Side-chain chemistry of a minibinder against ThiS

A protein surface that mixes nonpolar side chains with charged ones poses two problems at once: a binder must shield the former from water while leaving the latter solvated or suitably paired. The site considered here, on the thiamine biosynthesis protein ThiS from Planctomycetota, was of this kind, with valines and glutamates on its strands and arginines on a nearby helix.

Target sequence: MLEVTINGATHSFADGTTIGQMLETLELPGEGVAVEVNRNIVPRRSHGEALLGDGDEVEIVTFVGGG

Starting 94-residue minibinder: MKKEKLTLNLYRDKKGNVVMALARGKSEYVFEFNNPEMEKEVEKKMKELAKLVKNMKADVAESKIMIAMARMPGAKKAKEKGKGKTIEVEVIAN

A model of the two together, with the target as the first chain:
Amino acid sequence: MLEVTINGATHSFADGTTIGQMLETLELPGEGVAVEVNRNIVPRRSHGEALLGDGDEVEIVTFVGGG
Amino acid sequence: MKKEKLTLNLYRDKKGNVVMALARGKSEYVFEFNNPEMEKEVEKKMKELAKLVKNMKADVAESKIMIAMARMPGAKKAKEKGKGKTIEVEVIAN
């Protein structure tokens, strides 16, 4: 189990969880979203491959209606 | 290396709200601030962000601007287009 901080709150995920899977678990959209891990942007094209790490600090911003 | 431009546009809407729009290709992200005193702070942030993201990969630049603008006090997401003060920043196309 990984423990990460998302927007200041602690969350737990299974080992091997991708950013895309994290967003799905949080019921957030796959588009119109920006994700930053440890102050580094995770580009949307990488969400399906980029893995969460234990202790990651994650910032998520969603924008409804973006193109 | 292909180059792409992001557009940062600052204006007032018909209600007097301060609006900042980020455009990339066909995508546009619009932030509204219904405190008119925010105009100077938003303009300053736009200039800082344009310098920060210059020559970054376009998707990285877009996300950095989205996160920074969403963190500004009173930011609300909006959908309306407008035209006003424009900053174009050159980034690296994905």

All structures were modelled, so every effect on binding is a prediction rather than a measurement. Each step mutated the working design, meaning the best one up to that point. Residues belong to the binder unless assigned to the target.

Step 1 combined S27Y in the third strand with M66L in the second helix, and predicted binding was weaker. Neither the start nor the variant could be placed reliably on ThiS, so no contact explained the loss. Both mutations were dropped.

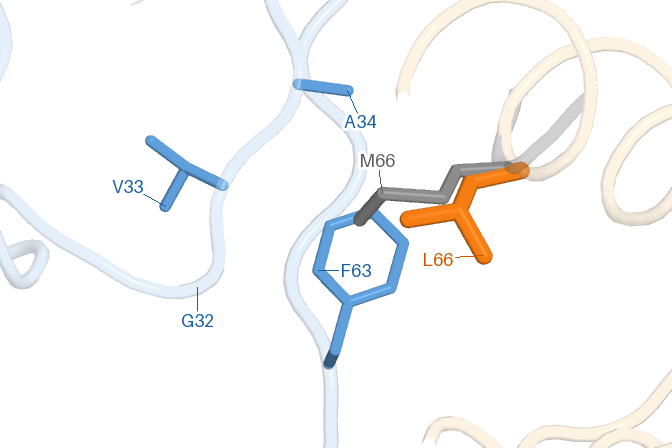
M66L is shown with target Gly32, Val33, Ala34 and Phe63, with the old side chain gray, the new one orange and target residues blue. Only one of the repeated predictions is pictured each time, with dashes for its possible hydrogen bonds; the text follows the consensus of the predictions, so the two can differ.

In step 2, I67V shortened a side chain on the second helix and left the modelled interaction about the same. The binder's placement remained uncertain, and Ile67 stayed.

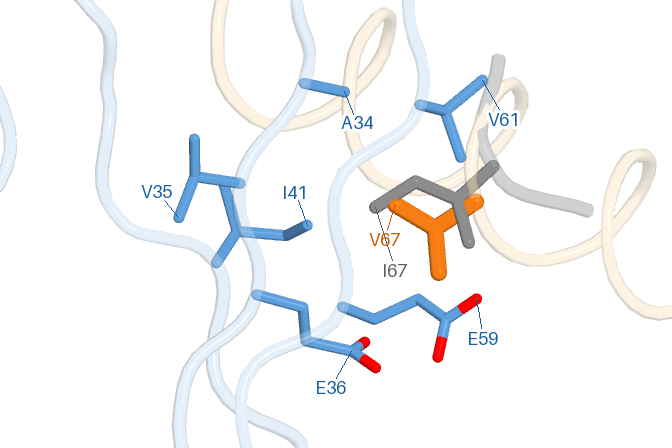
I67V is shown with target Ala34, Val35, Glu36 and Val61.

The loop mutations of step 3, K77M and A78I, were expected to hurt. They removed a positive charge and added nonpolar bulk, but without a dependable model of either complex the cause was unclear. The starting sequence was retained.

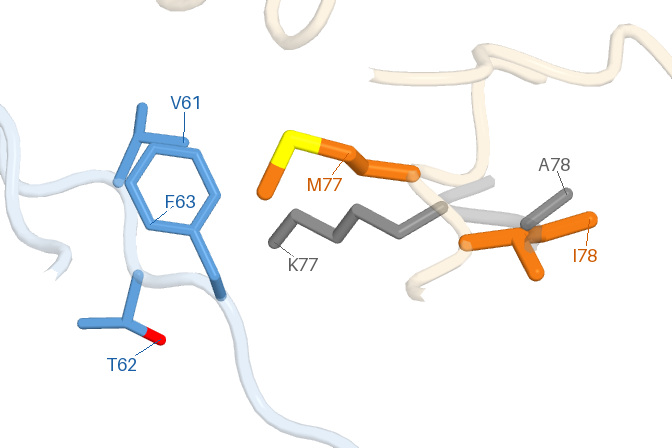
K77M and A78I appear near target Val61, Thr62 and Phe63, with the old binder laid onto the new pose.

Step 4 introduced V60T in the second helix, and the modelled interaction became much stronger. Threonine resembles valine in shape but replaces a methyl group with a hydroxyl. Where there had been no reliable binding mode, Thr60 now hydrogen-bonded to target Arg45. A polar partner for that arginine plausibly helped settle the helix, and this variant became the working design.

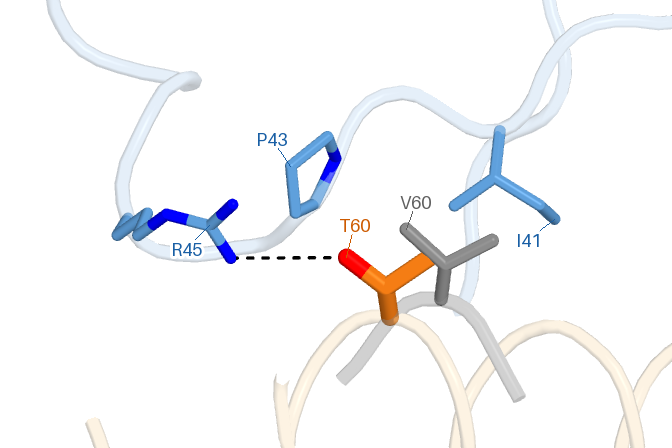
V60T is shown with target Ile41, Pro43 and Arg45.

With R24V, K64L and K77Q in step 5, predicted binding was stronger. Arg24, on the second strand, had lain near the similarly charged target Arg44, whereas Val24 made no persistent contact. Leu64, on the second helix, rested against target Ile41 as the lysine had, but without a charge. In the loop, Gln77 preserved the lysine's contact with target Phe63 and its hydrogen bond to the target backbone at Thr62, and added another at target Val64. An unfavorable approach of Arg71 to target Arg39 also disappeared. Reduced repulsion and better hydrogen bonding may both have contributed, and all three mutations were carried forward.

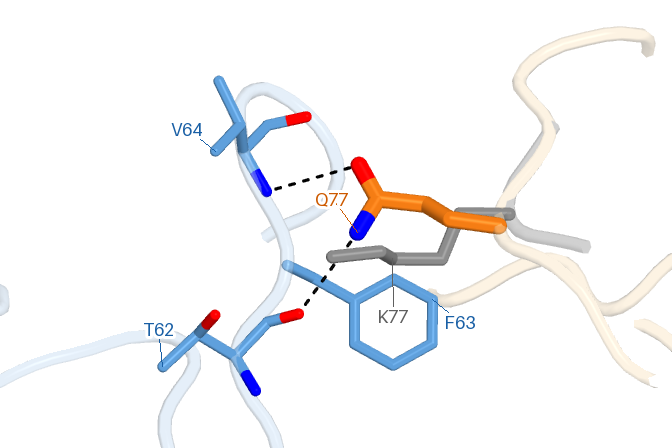
K77Q appears beside target Thr62, Phe63 and Val64.

Step 6 paired S63A with A75S and strengthened the modelled interaction. Ala63, on the second helix, lay against target Ala34 and Ile41 just as serine had, while loop residue 75 had no lasting target contact in either form. Removing a hydroxyl from a nonpolar patch was a plausible benefit, although neither mutation was tested alone. Both were kept.

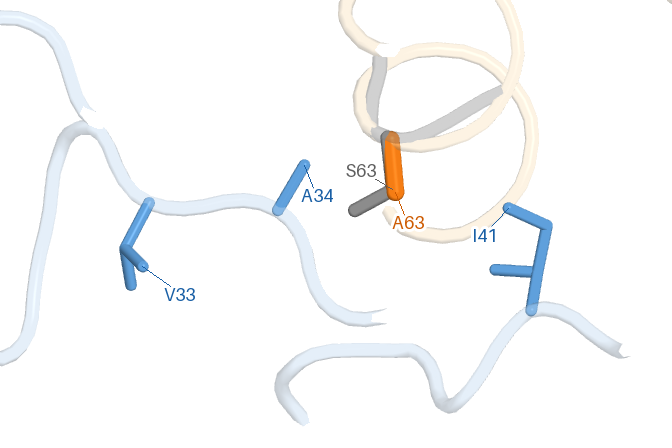
S63A is shown with target Val33, Ala34 and Ile41.

For D59A and M66I, both on the second helix, step 7 gave much weaker predicted binding. Asp59 had touched target Pro43 and engaged target Arg45 through a salt bridge and a backbone hydrogen bond. Met66 had covered target Val33, Ala34 and Phe63. The variant could not be positioned with confidence and was discarded. The missing carboxylate, the stiffer branched isoleucine, or both could have been responsible.

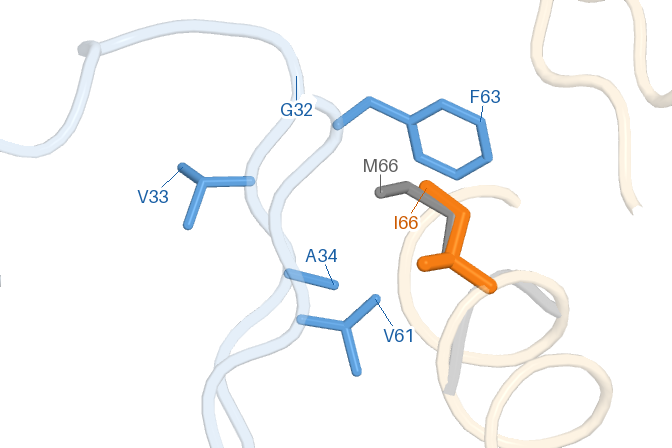
M66I appears near target Val33, Ala34 and Phe63, with the variant laid onto the earlier design's pose.

Step 8 brought E62W and Q77L, which were expected to hurt greatly. On the second helix, Glu62's salt bridge to target Arg44 gave way to tryptophan contacts with target Gly32, Val33 and Ala34, and Met66 lost touch with target Val33. Leu77 still met target Phe63 but lacked glutamine's hydrogen bonds to the target backbone. The added nonpolar surface apparently could not repay these losses, and the pair was rejected.

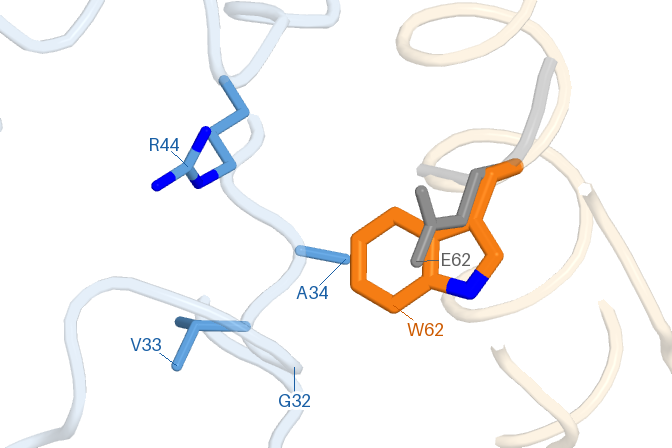
E62W is shown with target Gly32, Val33, Ala34 and Arg44.

After D59L and R71F in step 9, the modelled interaction was far weaker. These second-helix positions had formed salt bridges, Asp59 with target Arg45 and Arg71 with target Glu36. Neither nonpolar replacement could supply such a pairing, which may explain why no reliable binding mode remained. The working design was unchanged.

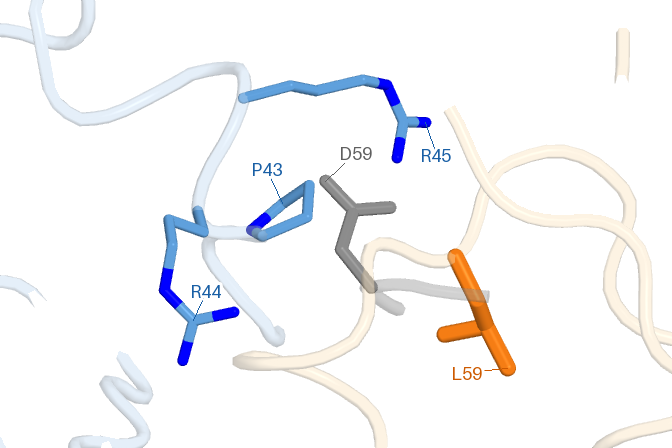
D59L appears near target Pro43, Arg44 and Arg45, with the variant laid onto the earlier design's pose.

Step 10 tested Y29M with A78S, and predicted binding weakened sharply. Tyr29, on the third strand, had spanned target Gly32 and Phe63, but methionine reached only the latter. Nearby Phe31 also lost its contact with target Phe63, which residue 78 merely grazed before and after. Disrupted aromatic packing probably outweighed the relief of Lys57 no longer lying near target Arg45. Neither mutation was kept.

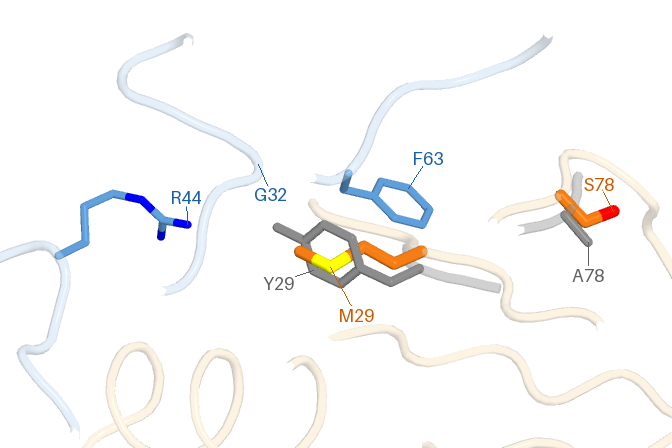
Y29M and A78S are shown with target Gly32, Arg44 and Phe63.

In step 11, R71H and N94Y weakened the modelled interaction. Histidine, shorter and mostly neutral, gave up the salt bridge to target Glu36 and only brushed target Glu59. At the binder's C terminus, Tyr94 lost asparagine's marginal contact with target Arg45. The salt bridge seemed the likelier cost, and both mutations were set aside.

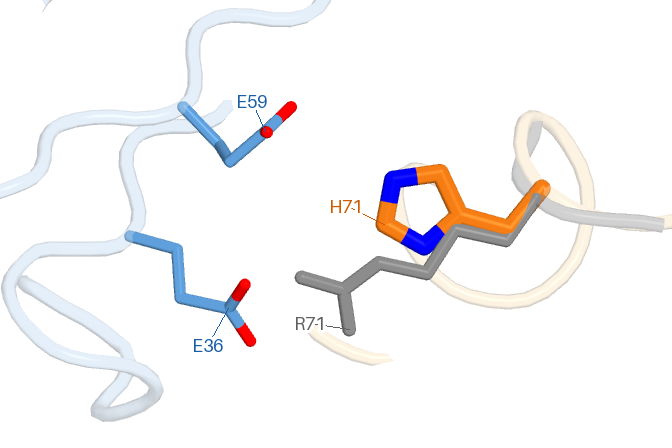
R71H appears beside target Glu36 and Glu59.

Y11F and A78G, made in step 12, were expected to help. Residue 11, on the first strand, had no steady contact with the target in either form, and Gly78 lost alanine's faint touch on target Phe63. The contacts therefore did not explain the gain, though glycine may have let the loop adopt a more favorable shape. Both mutations entered the working design.

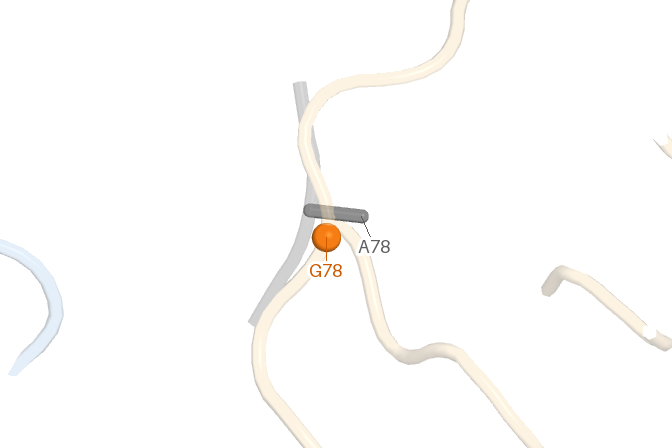
A78G is shown with no target residue close enough to be drawn.

Step 13 made the single mutation I67Y, and predicted binding was much weaker. Ile67 had nestled against target Ala34, Val35, Glu36 and Val61, whereas the tyrosine variant had no trustworthy placement. Since the smaller valine had made little difference, albeit in the poorly defined starting complex, the long, polar-tipped ring was probably a poor fit. Isoleucine was retained.

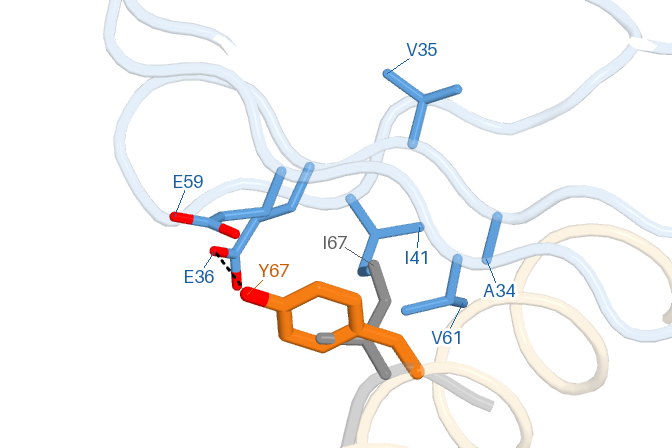
I67Y is shown with target Ala34, Val35, Glu36 and Val61.

When step 14 combined F31V with R71K, the modelled interaction got far weaker. Val31, on the third strand, still touched target Phe63, and Lys71 still formed a salt bridge with target Glu36, so the contact partners gave no explanation. The area of an aromatic ring or the geometry of arginine's charged group may have mattered. The pair was dropped.

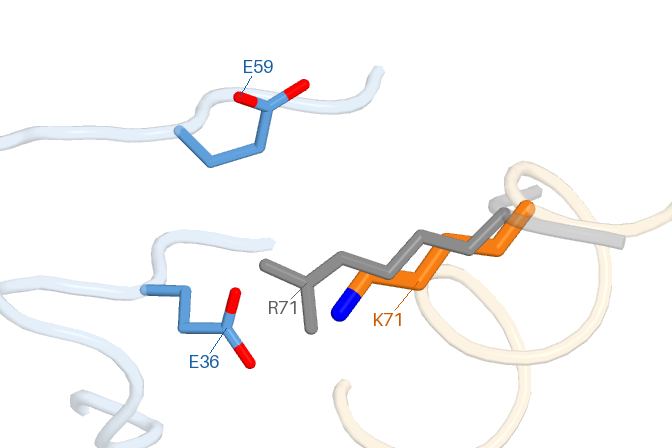
R71K appears beside target Glu36 and Glu59.

V30A, in step 15, left predicted binding essentially unchanged. This third-strand residue only skimmed target Phe63 as either valine or alanine, consistent with a minor role. The working design kept Val30.

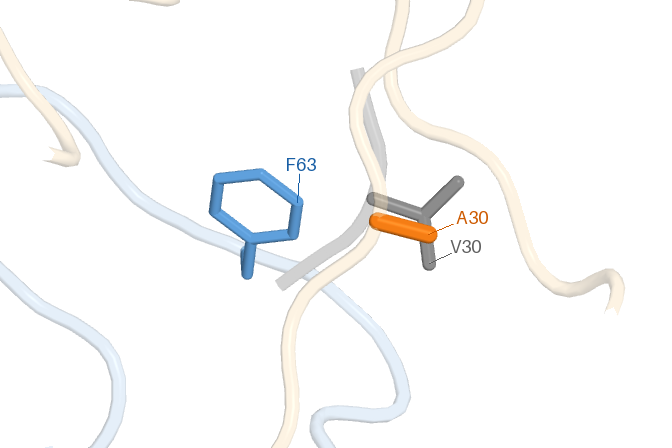
V30A is shown with target Phe63.

Step 16 introduced A63Y and N94W, a combination expected to hurt severely. Ala63 had fitted against target Ala34 and Ile41, while Asn94 had scarcely reached target Arg45. The variant lacked a well-defined complex and was discarded. Crowding by Tyr63 was the more natural explanation, although an effect of Trp94 could not be excluded.

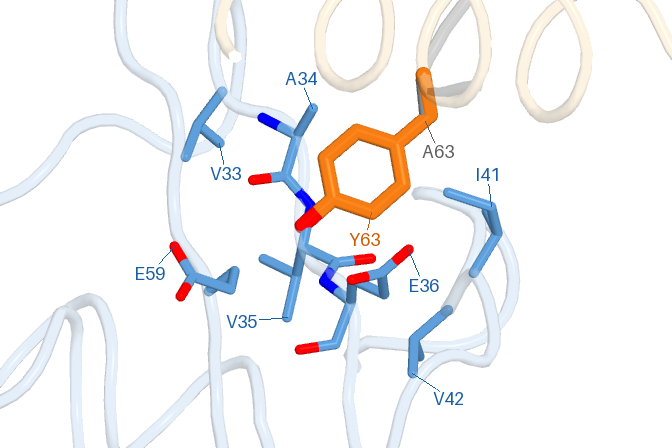
A63Y appears near target Ala34, Val35 and Ile41, with the variant laid onto the earlier design's pose.

With D59E and A63I in step 17, predicted binding was far weaker. Asp59 had lain against target Arg45 and hydrogen-bonded to its backbone, and Ala63 had met target Ala34 and Ile41. The variant could not be placed reliably. Glutamate kept the charge but may have overshot the backbone partner, and isoleucine may have been too bulky. Neither was adopted.

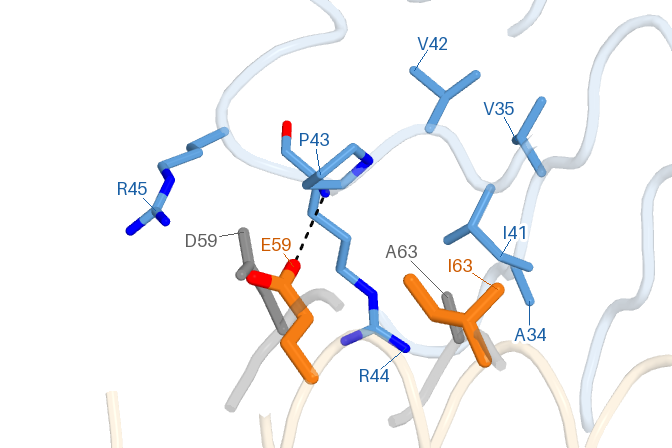
D59E and A63I are shown with target Ala34, Ile41, Pro43 and Arg45.

The best design overall was thus the product of step 12, carrying Y11F, R24V, V60T, S63A, K64L, A75S, K77Q and A78G. Its interface was modelled with confidence, and its predicted binding was much stronger than that of the start.

Final sequence: MKKEKLTLNLFRDKKGNVVMALAVGKSEYVFEFNNPEMEKEVEKKMKELAKLVKNMKADTAEALIMIAMARMPGSKQGKEKGKGKTIEVEVIAN

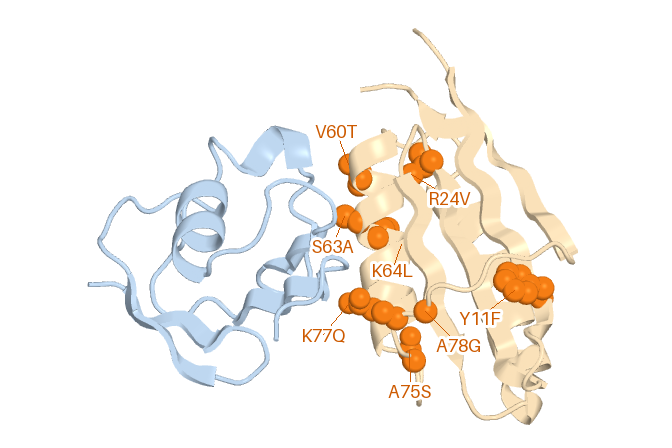
The final complex is shown with the target pale blue, the binder pale orange and side chains that differ from the start as orange spheres.

Taken together, the predictions favored a helix with a closely fitted nonpolar face: a small Ala63 against target Ala34 and Ile41, Leu64 on target Ile41, Met66 reaching target Val33 and Phe63, and Ile67 and Ala70 over target Val61. Polar residues bordered this face, with Asp59 at the backbone of target Arg45, Glu62 paired with target Arg44, and Arg71 paired with target Glu36. Threonine at position 60 gave the one large gain, although its hydrogen bond, like the Asp59 salt bridge, was not evident in the final model. Outside the helix, aromatic Tyr29 and Phe31 met target Phe63, and Gln77 hydrogen-bonded to the backbone of target Thr62.

The predictions disfavored tyrosine at position 67. With less certainty, because the mutations came in groups, they also argued against bulk at 63, loss of the rings at 29 and 31, nonpolar replacements at 59, 62, 71 and 77, and positive charge near target Arg44.